Interviewer: The binder covers a mostly helical surface on an Hpt domain-containing protein from Roseobacteraceae.

The target sequence is: MSDDASQISFLDPHVTDRYRHLAGFLSIEAAALHELLVACECYEAGQAVVRLIERVTCDIRDLPAMRADLDLVLRNLAEVGAGALDRAWTNGSAPADLDAAVRFYGARLGDLSARL

The binder, a nanobody, starts as: QVQLVESGGGLVQAGGSLRLSCAASGNISSFNKIGWYRQTPGSQRELVATIVLVKSTGAGNTNYVDSVKGRFTISGDNAKNTVYLQMSSLKPEDTAVYYCNLKDLLVRRPEDNDYWGQGTQVTVSS

Here is the predicted structure of the unmutated complex.
């Protein structure tokens, strides 16, 4: 496993790049994150996700713009989390899937943003 | 695997209009940058216009090369996996083979995320 990661590093010109962890995360999670944000009517944050994946995939890097987009997504995830807890109290349904997703994306993206 | 098929090219007089279509089929990802490029013999392909398509929400950002701004419009139809290039006020200089390109934004390696159509000829006569 570690040997495969090292070989991937030599073959992928973005592996030593400051953006590589964000790019890897978005290639796996951007679709689900985008759908979550759209379902929660966070349309501007959804568009920020689209801009982020385009920038990392097409090498259109602009660090200030990318930081602003990450901050927008993080703020909206915090708002969704607060709203999801309120709805869970009124609906009595299982809020854990939404709450777990918000916590996962919030923590992971917060960490990725700090490393930029 | 993605396949792209262009259509809508042909012969038109200067000042006329054409609409090109690019139909995508196969395993289409949720996030794609789709574009039109054009090429004359002996020259490199030139970017014409791009659009980002998101499967769940439709068309996003568009971009155009300066020489076609105000004359060409790119648009997408997610239900049909199809992108259109509406070409107006055509000039002889627009004569070229027009190619559709799709870049899968979720695939990190640039060698593995590009797909190209066969091209469609546009000829603008004076």
């Amino acid at each position: 496993m570690s040997d495969d990661a090292s070989q991937i590093s030599f073959l992928d010109p973005h592996v030593t790049d400051r953006y590589r962890h964000l790019a890897g995360f978005l290639s796996i999670e951007a679709a689900a994150l985008h759908e979550l944000l759209v379902a929660c009517e966070c349309y501007e944050a959804g568009q920020a996700v689209v801009r982020l994946i385009e920038r990392v995939t097409c090498d259109i890097r602009d660090l200030p713009a990318m930081r602003a987009d990450l901050d927008l997504v993080l703020r909206n995830l915090a708002e969704v989390g607060a709203g999801a807890l309120d709805r869970a109290w009124t609906n009595g349904s299982a809020p854990a899937d939404l709450d777990a997703a918000v916590r996962f994306y919030g923590a992971r993206l917060g960490d990725l943003s700090a490393r930029l | 695997q993605v396949q792209l098929v262009e259509s809508g090219g042909g012969l038109v007089q200067a000042g006329g209009s054409l609409r090109l279509s690019c139909a995508a089929s196969g395993n289409i990802s949720s996030f794609n940058k789709i574009g039109w490029y054009r090429q004359t013999p002996g020259s490199q392909r030139e970017l014409v216009a791009t659009i980002v398509l998101v499967k769940s929400t439709g068309a996003g950002n568009t971009n155009y090369v300066d020489s076609v701004k105000g004359r060409f419009t790119i648009s997408g139809d997610n239900a049909k996996n199809t992108v259109y290039l509406q070409m107006s006020s055509l000039k002889p200089e627009d004569t070229a083979v027009y190619y559709c390109n799709l870049k899968d934004l979720l695939v990190r390696r640039p060698e593995d995320n590009d797909y190209w159509g066969q091209g469609t000829q546009v000829t603008v006569s004076s």

Numbering runs sequentially along each chain. What does that surface offer?

Designer: One helical stretch of the target presents Gly24, Ser27, Ala30, Ala31 and His34. Another presents Val50, Ile53, the acidic Glu54, Thr57 and Cys58. All three of the nanobody's binding loops, CDR1, CDR2 and CDR3, reach this surface. Every structure and outcome here is computed, and none is measured in a laboratory.

Interviewer: With the starting design as the baseline, what comes of changing binder lysine 33 to proline, in CDR1?

Designer: That mutant ranks far worse. The lysine lies against target Glu54 and forms a salt bridge with it, while the mutant has no reliable predicted placement. Proline removes the positive charge and restricts the backbone, and either could matter.

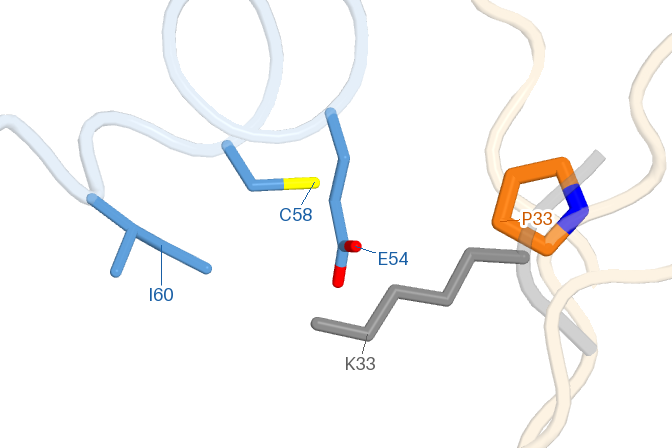
Lysine 33 to proline, overlaid on the baseline pose near target Glu54, Cys58 and Ile60, with the old side chain gray, the new one orange and target residues blue. The close-ups each come from a single predicted structure, whose polar contacts are dashed; the discussion ignores those that don't recur across predictions.

Interviewer: What about phenylalanine 31 to isoleucine, isoleucine 34 to threonine and arginine 109 to glycine together?

Designer: They are predicted to impair binding. Binder Phe31 in CDR1 spans target Ala30, Ala31, His34, Val50 and Ile53, whereas binder Ile34 and Arg109 make no steady contact with the target. The mutant's position is uncertain, and no single edit can be blamed.

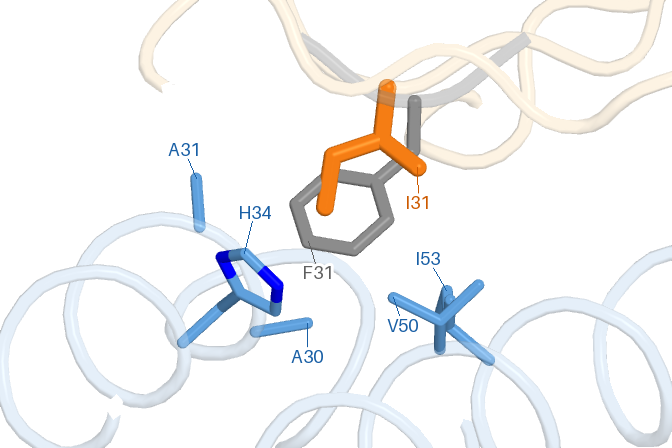
Phenylalanine 31 to isoleucine, beside target Ala30, Ala31, His34, Val50 and Ile53.

Interviewer: How does lysine 33 to valine fare?

Designer: It is expected to hurt a great deal. The salt bridge to target Glu54 is no longer possible, and no dependable complex emerges. Valine restricts the backbone less than proline does, so the likelier common cause is losing a long, positively charged side chain.

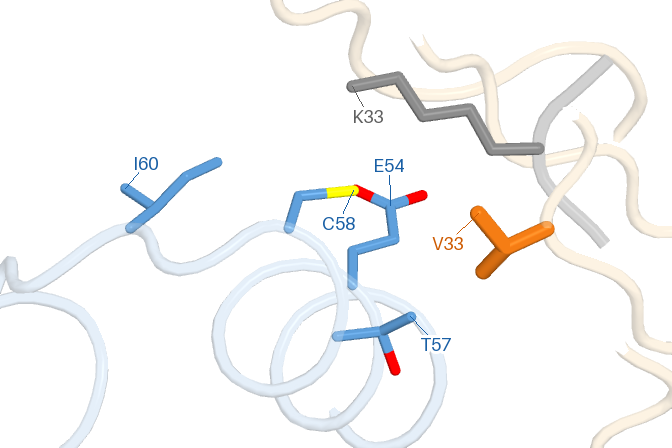
Lysine 33 to valine, near target Glu54, Thr57, Cys58 and Ile60.

Interviewer: And lysine 33 to isoleucine, with leucine 106 to valine and arginine 108 to tyrosine?

Designer: This combination ranks far worse. In the baseline's CDR3, Leu106 touches target Ile53, and Arg108 lies over target Gly24 and Ser27. The mutant cannot be placed with confidence. Losing the lysine's charge could be enough, so we learn little about the CDR3 edits.

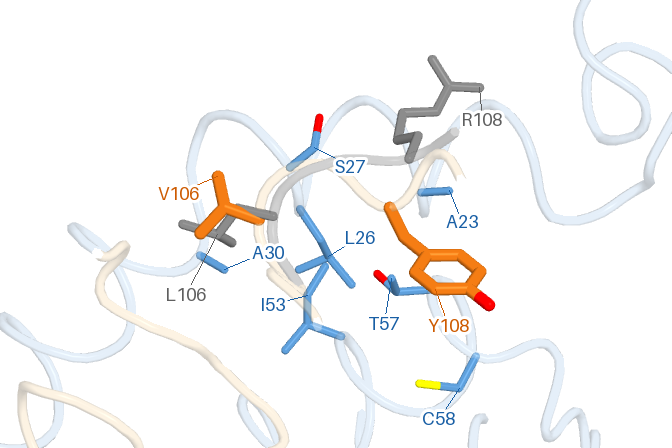
Arginine 108 to tyrosine and leucine 106 to valine, overlaid on the baseline pose near target Ala23, Ser27 and Ile53.

Interviewer: Suppose we change valine 54 to tyrosine, binder threonine 57 to leucine and arginine 109 to methionine.

Designer: Binding is predicted to be greatly impaired. In CDR2, Val54 meets target Val50, and the binder's Thr57 meets target His34 and Val38. Larger side chains may crowd those spots, but without a trustworthy structure for the mutant that is only an inference.

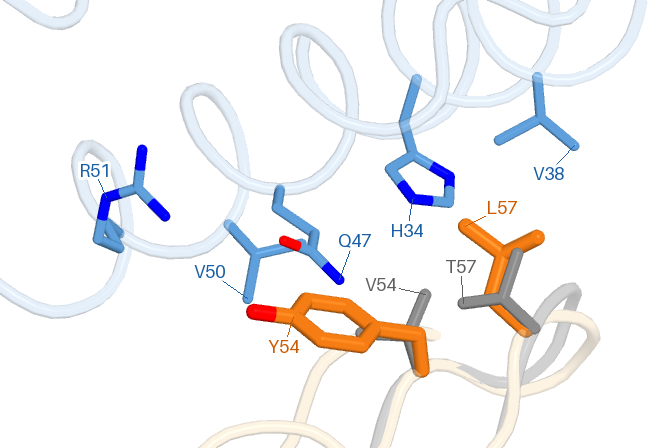
Threonine 57 to leucine and valine 54 to tyrosine, overlaid on the baseline pose near target His34, Val38 and Val50.

Interviewer: What does phenylalanine 31 to leucine do alone?

Designer: It ranks far below the baseline. The ring reaches from target Ala30 and Ala31 across to Val50 and Ile53, and with leucine the binder has no clear position. Leucine is also hydrophobic, so this site seems sensitive to shape as well.

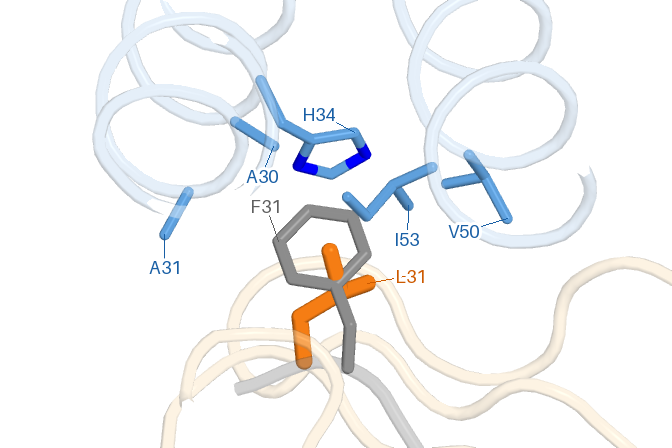
Phenylalanine 31 to leucine, beside target Ala30, Ala31, His34, Val50 and Ile53.

Interviewer: How about serine 30 to phenylalanine, serine 56 to tryptophan and arginine 108 to phenylalanine?

Designer: Together they are expected to hurt badly. Binder Ser30 only grazes target Ala31, Ser56 just brushes target His34, and Arg108 covers target Gly24 and Ser27. The mutant yields no convincing complex. A light contact need not mean there is room for an aromatic ring, though these edits cannot be separated.

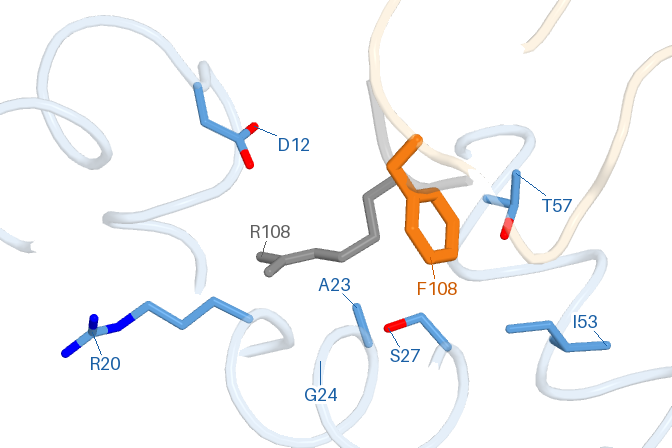
Arginine 108 to phenylalanine, overlaid on the baseline pose near target Ala23, Gly24 and Ser27.

Interviewer: What happens with lysine 103 to tyrosine, in CDR3?

Designer: The prediction is that it severely impairs binding. The lysine rests against target Cys58, and the tyrosine mutant finds no settled arrangement. Flexibility or charge may matter here, but that modest contact does not explain so large a drop.

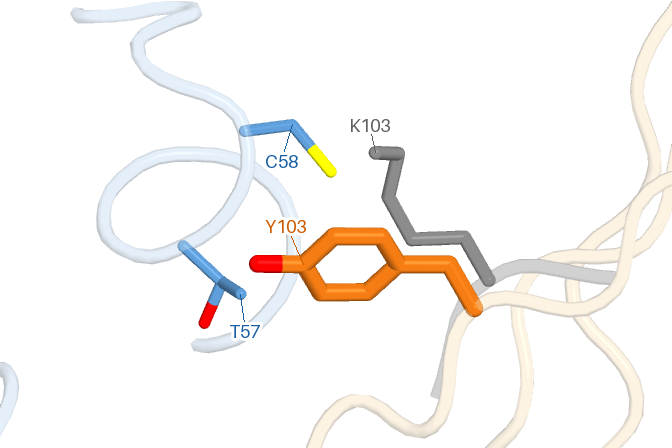
Lysine 103 to tyrosine, beside target Thr57 and Cys58.

Interviewer: Take binder threonine 57 to valine, leucine 105 to methionine and arginine 108 to glutamine.

Designer: That mutant ranks much worse. In the baseline's CDR3, Leu105 lies against target Glu54 and Thr57, and its backbone forms a hydrogen bond to that threonine. The other edits alter residues facing target His34 and Ser27. With the new pose uncertain, the cause stays open.

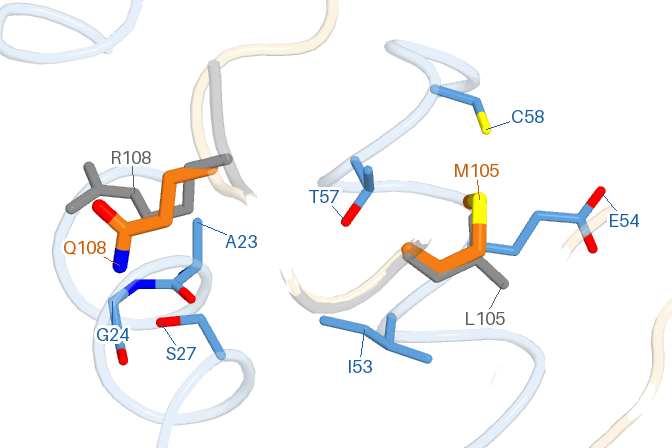
Leucine 105 to methionine and arginine 108 to glutamine, overlaid on the baseline pose near target Ser27, Glu54 and Thr57.

Interviewer: And serine 30 to phenylalanine, lysine 103 to asparagine and arginine 108 to tyrosine?

Designer: They are predicted to impair binding heavily. The original residues meet target Ala31, Cys58 and the Gly24 and Ser27 patch, respectively, and the mutant has no credible placement. Replacing Lys103 was costly by itself, so it may contribute here too.

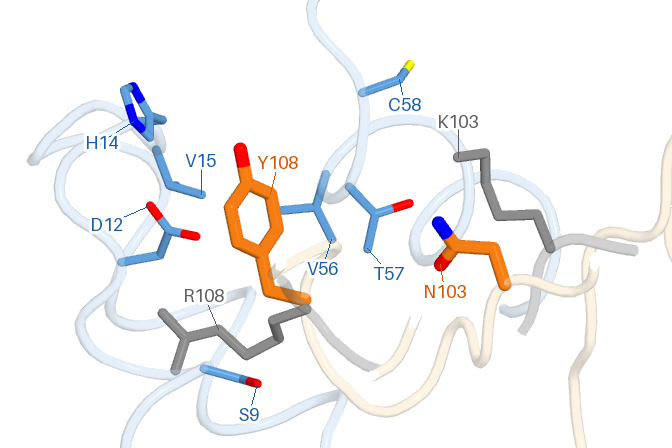
Arginine 108 to tyrosine and lysine 103 to asparagine, with target Asp12, His14, Thr57 and Cys58.

Interviewer: What about serine 30 to arginine, binder threonine 57 to aspartate and arginine 108 to isoleucine?

Designer: This mutant ranks better and becomes the baseline, with all three edits carried forward. Where serine only grazed target Ala31, Arg30 lies against it and forms a salt bridge with target Glu35. Asp57 keeps the contact with target His34 but gives up Val38. Ile108 trades target Gly24 and Ser27 for the hydrophobic Ile8 and Ala23, and binder Leu106 now reaches target Ser27. The new charge pair and the nonpolar contacts are both plausible reasons, but no edit can claim the gain alone.

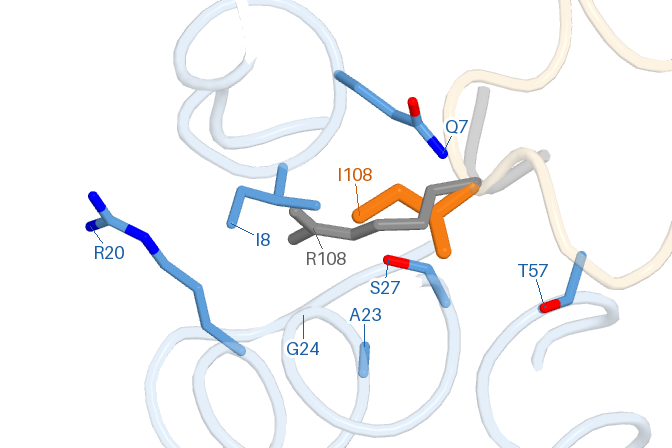
Arginine 108 to isoleucine, near target Ile8, Ala23, Gly24 and Ser27.

Interviewer: From that baseline, how does aspartate 57 to serine fare?

Designer: It is expected to hurt. The aspartate sits against target His34, which the smaller serine hardly reaches. Aspartate's extra length, or its negative charge beside the histidine, probably suits this spot.

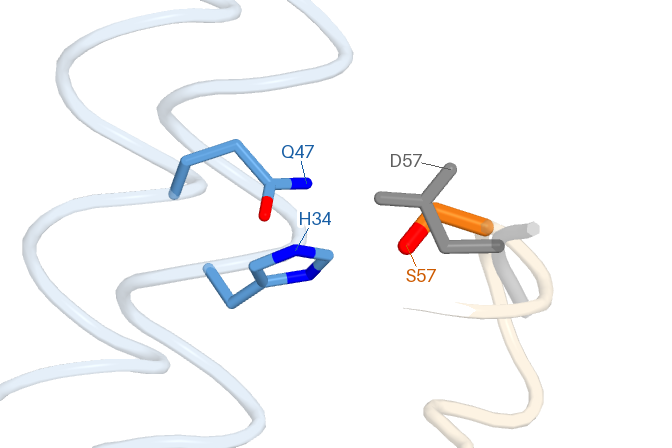
Aspartate 57 to serine, near target His34 and Gln47.

Interviewer: And phenylalanine 31 to isoleucine, by itself?

Designer: It is predicted to improve binding, and joins the baseline. In the preceding design, the ring touches target Ala30, Ala31 and His34. Isoleucine keeps the alanines and exchanges His34 for Ile53, so its compact, branched shape may fit better between the helical stretches. Meanwhile, binder Leu105 loses a contact with target Ile53, and Leu106 loses Ser27. This edit appeared earlier in a mutant that ranked worse, but both the accompanying edits and the baseline were different.

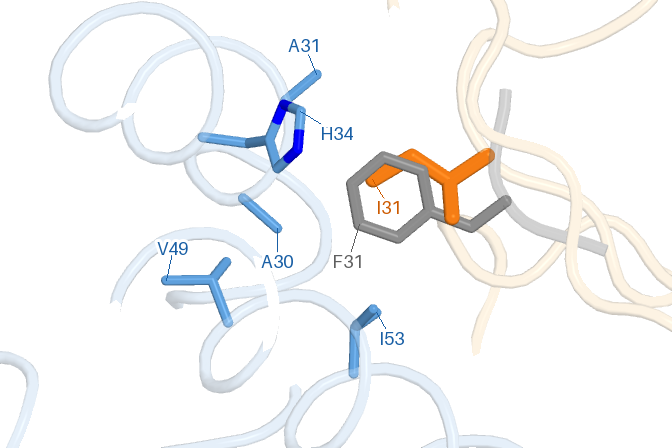
Phenylalanine 31 to isoleucine, beside target Ala30, Ala31, His34, Val49 and Ile53.

Interviewer: What does leucine 105 to methionine do alone?

Designer: The mutant ranks worse. Methionine keeps the contacts with target Glu54 and Thr57, including the backbone hydrogen bond, and adds Ile53 and Cys58. The contacts therefore don't explain the result. Holding a more flexible side chain still may carry a cost, and touching more of the target is no guarantee of a gain.

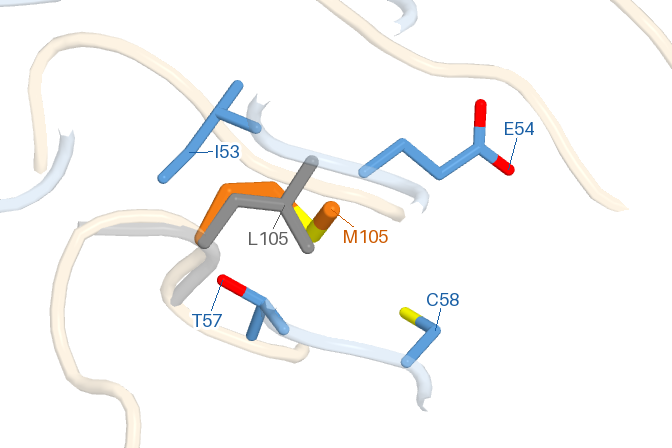
Leucine 105 to methionine, beside target Ile53, Glu54, Thr57 and Cys58.

Interviewer: Consider valine 52 to threonine, aspartate 57 to threonine and asparagine 113 to histidine.

Designer: The set is expected to hurt considerably. In the baseline, Val52 in CDR2 lies against target Val50 and Glu54, Asp57 meets target His34, and Asn113 in CDR3 skims target Thr57. The mutant gives no reliable pose. A hydroxyl beside target Val50 may be unfavorable, but losing the aspartate could also contribute.

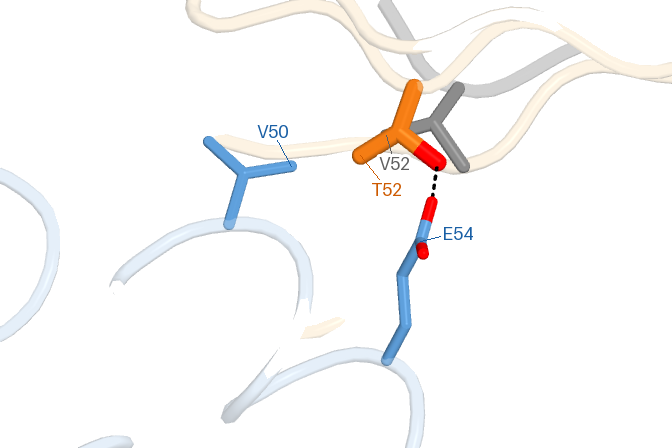
Valine 52 to threonine, beside target Val50 and Glu54.

Interviewer: What of isoleucine 31 to aspartate, valine 52 to glycine and aspartate 104 to isoleucine?

Designer: They rank far worse, leaving the binder's position unresolved. Aspartate would put a charge against target Ala30, Ala31 and Ile53, and glycine removes the side chain that meets target Val50. Either could be damaging. Binder Asp104 in CDR3 makes only faint contact with target Thr57, and its part is unknown.

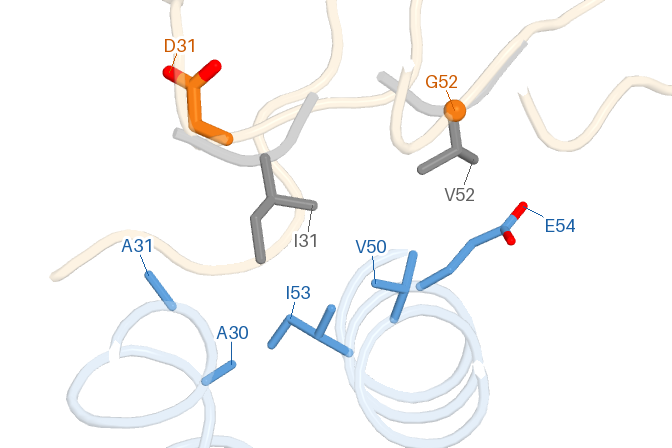
Isoleucine 31 to aspartate and valine 52 to glycine, overlaid on the baseline pose near target Ala30, Val50 and Ile53.

Interviewer: How does isoleucine 31 to arginine compare?

Designer: It is predicted to impair binding sharply. Isoleucine nestles among target Ala30, Ala31 and Ile53, while the arginine mutant has no dependable fit. That nonpolar patch probably accommodates neither arginine's length nor its charge.

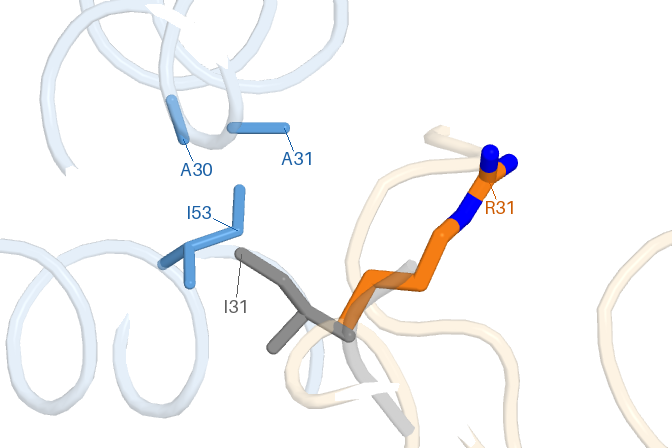
Isoleucine 31 to arginine, overlaid on the baseline pose beside target Ala30, Ala31 and Ile53.

Interviewer: And leucine 105 to phenylalanine?

Designer: That ranks far worse. Leucine sits against target Glu54 and Thr57 with its backbone hydrogen bond in place, whereas the mutant cannot be positioned confidently. Taken with methionine, this suggests the site prefers leucine's shape to a longer or bulkier side chain.

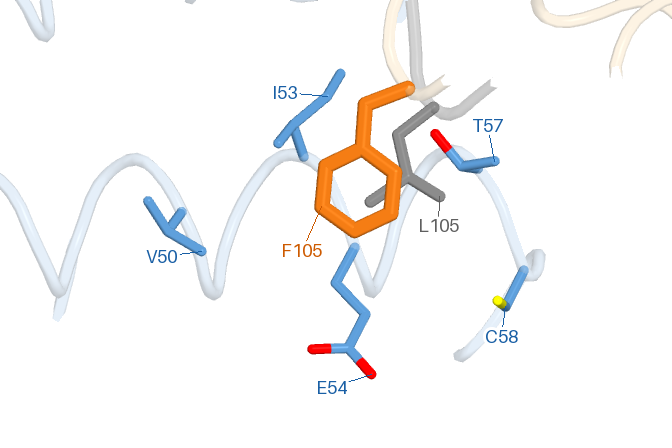
Leucine 105 to phenylalanine, near target Val50, Ile53, Glu54, Thr57 and Cys58.

Interviewer: Which design comes out best overall?

Designer: The one carrying serine 30 to arginine, phenylalanine 31 to isoleucine, threonine 57 to aspartate and arginine 108 to isoleucine. It ranks far better than the start, and its predicted interface is moderately confident.

Its sequence is: QVQLVESGGGLVQAGGSLRLSCAASGNISRINKIGWYRQTPGSQRELVATIVLVKSDGAGNTNYVDSVKGRFTISGDNAKNTVYLQMSSLKPEDTAVYYCNLKDLLVIRPEDNDYWGQGTQVTVSS

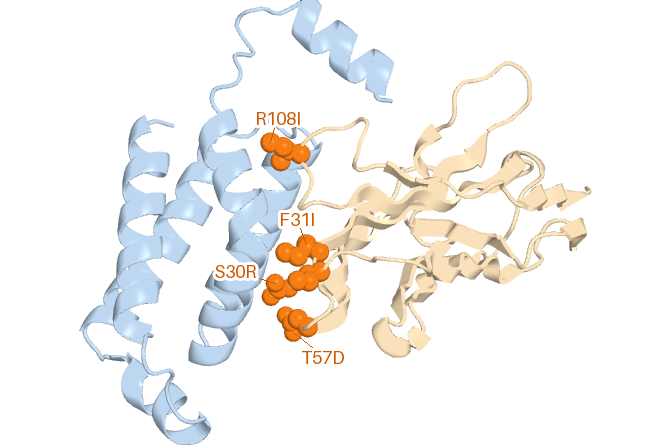
The whole final complex, with the target pale blue, the binder pale orange and side chains that differ from the start as orange spheres.

Interviewer: So what does this target want from a binder?

Designer: The predictions favor a snug nonpolar center with charged partners around it. Binder Ile31 fits against target Ala30, Ala31 and Ile53, while binder Leu105 meets target Glu54 and Thr57. Binder Val52, Val54 and Leu106 cover target Val50 and Ile53. Among the charged residues, the predictions favor Lys33 paired with target Glu54, Lys103 beside target Cys58, and Asp57 over serine beside target His34. Binder Arg30, paired with target Glu35, and Ile108, ending up on target Ala23 and Ser27, are supported only as part of a group.

The predictions argue against replacing either lysine, putting a charge or leucine at position 31, and using methionine or phenylalanine at 105. Every mutant that introduces an aromatic ring ranks far worse, though many carry other edits too.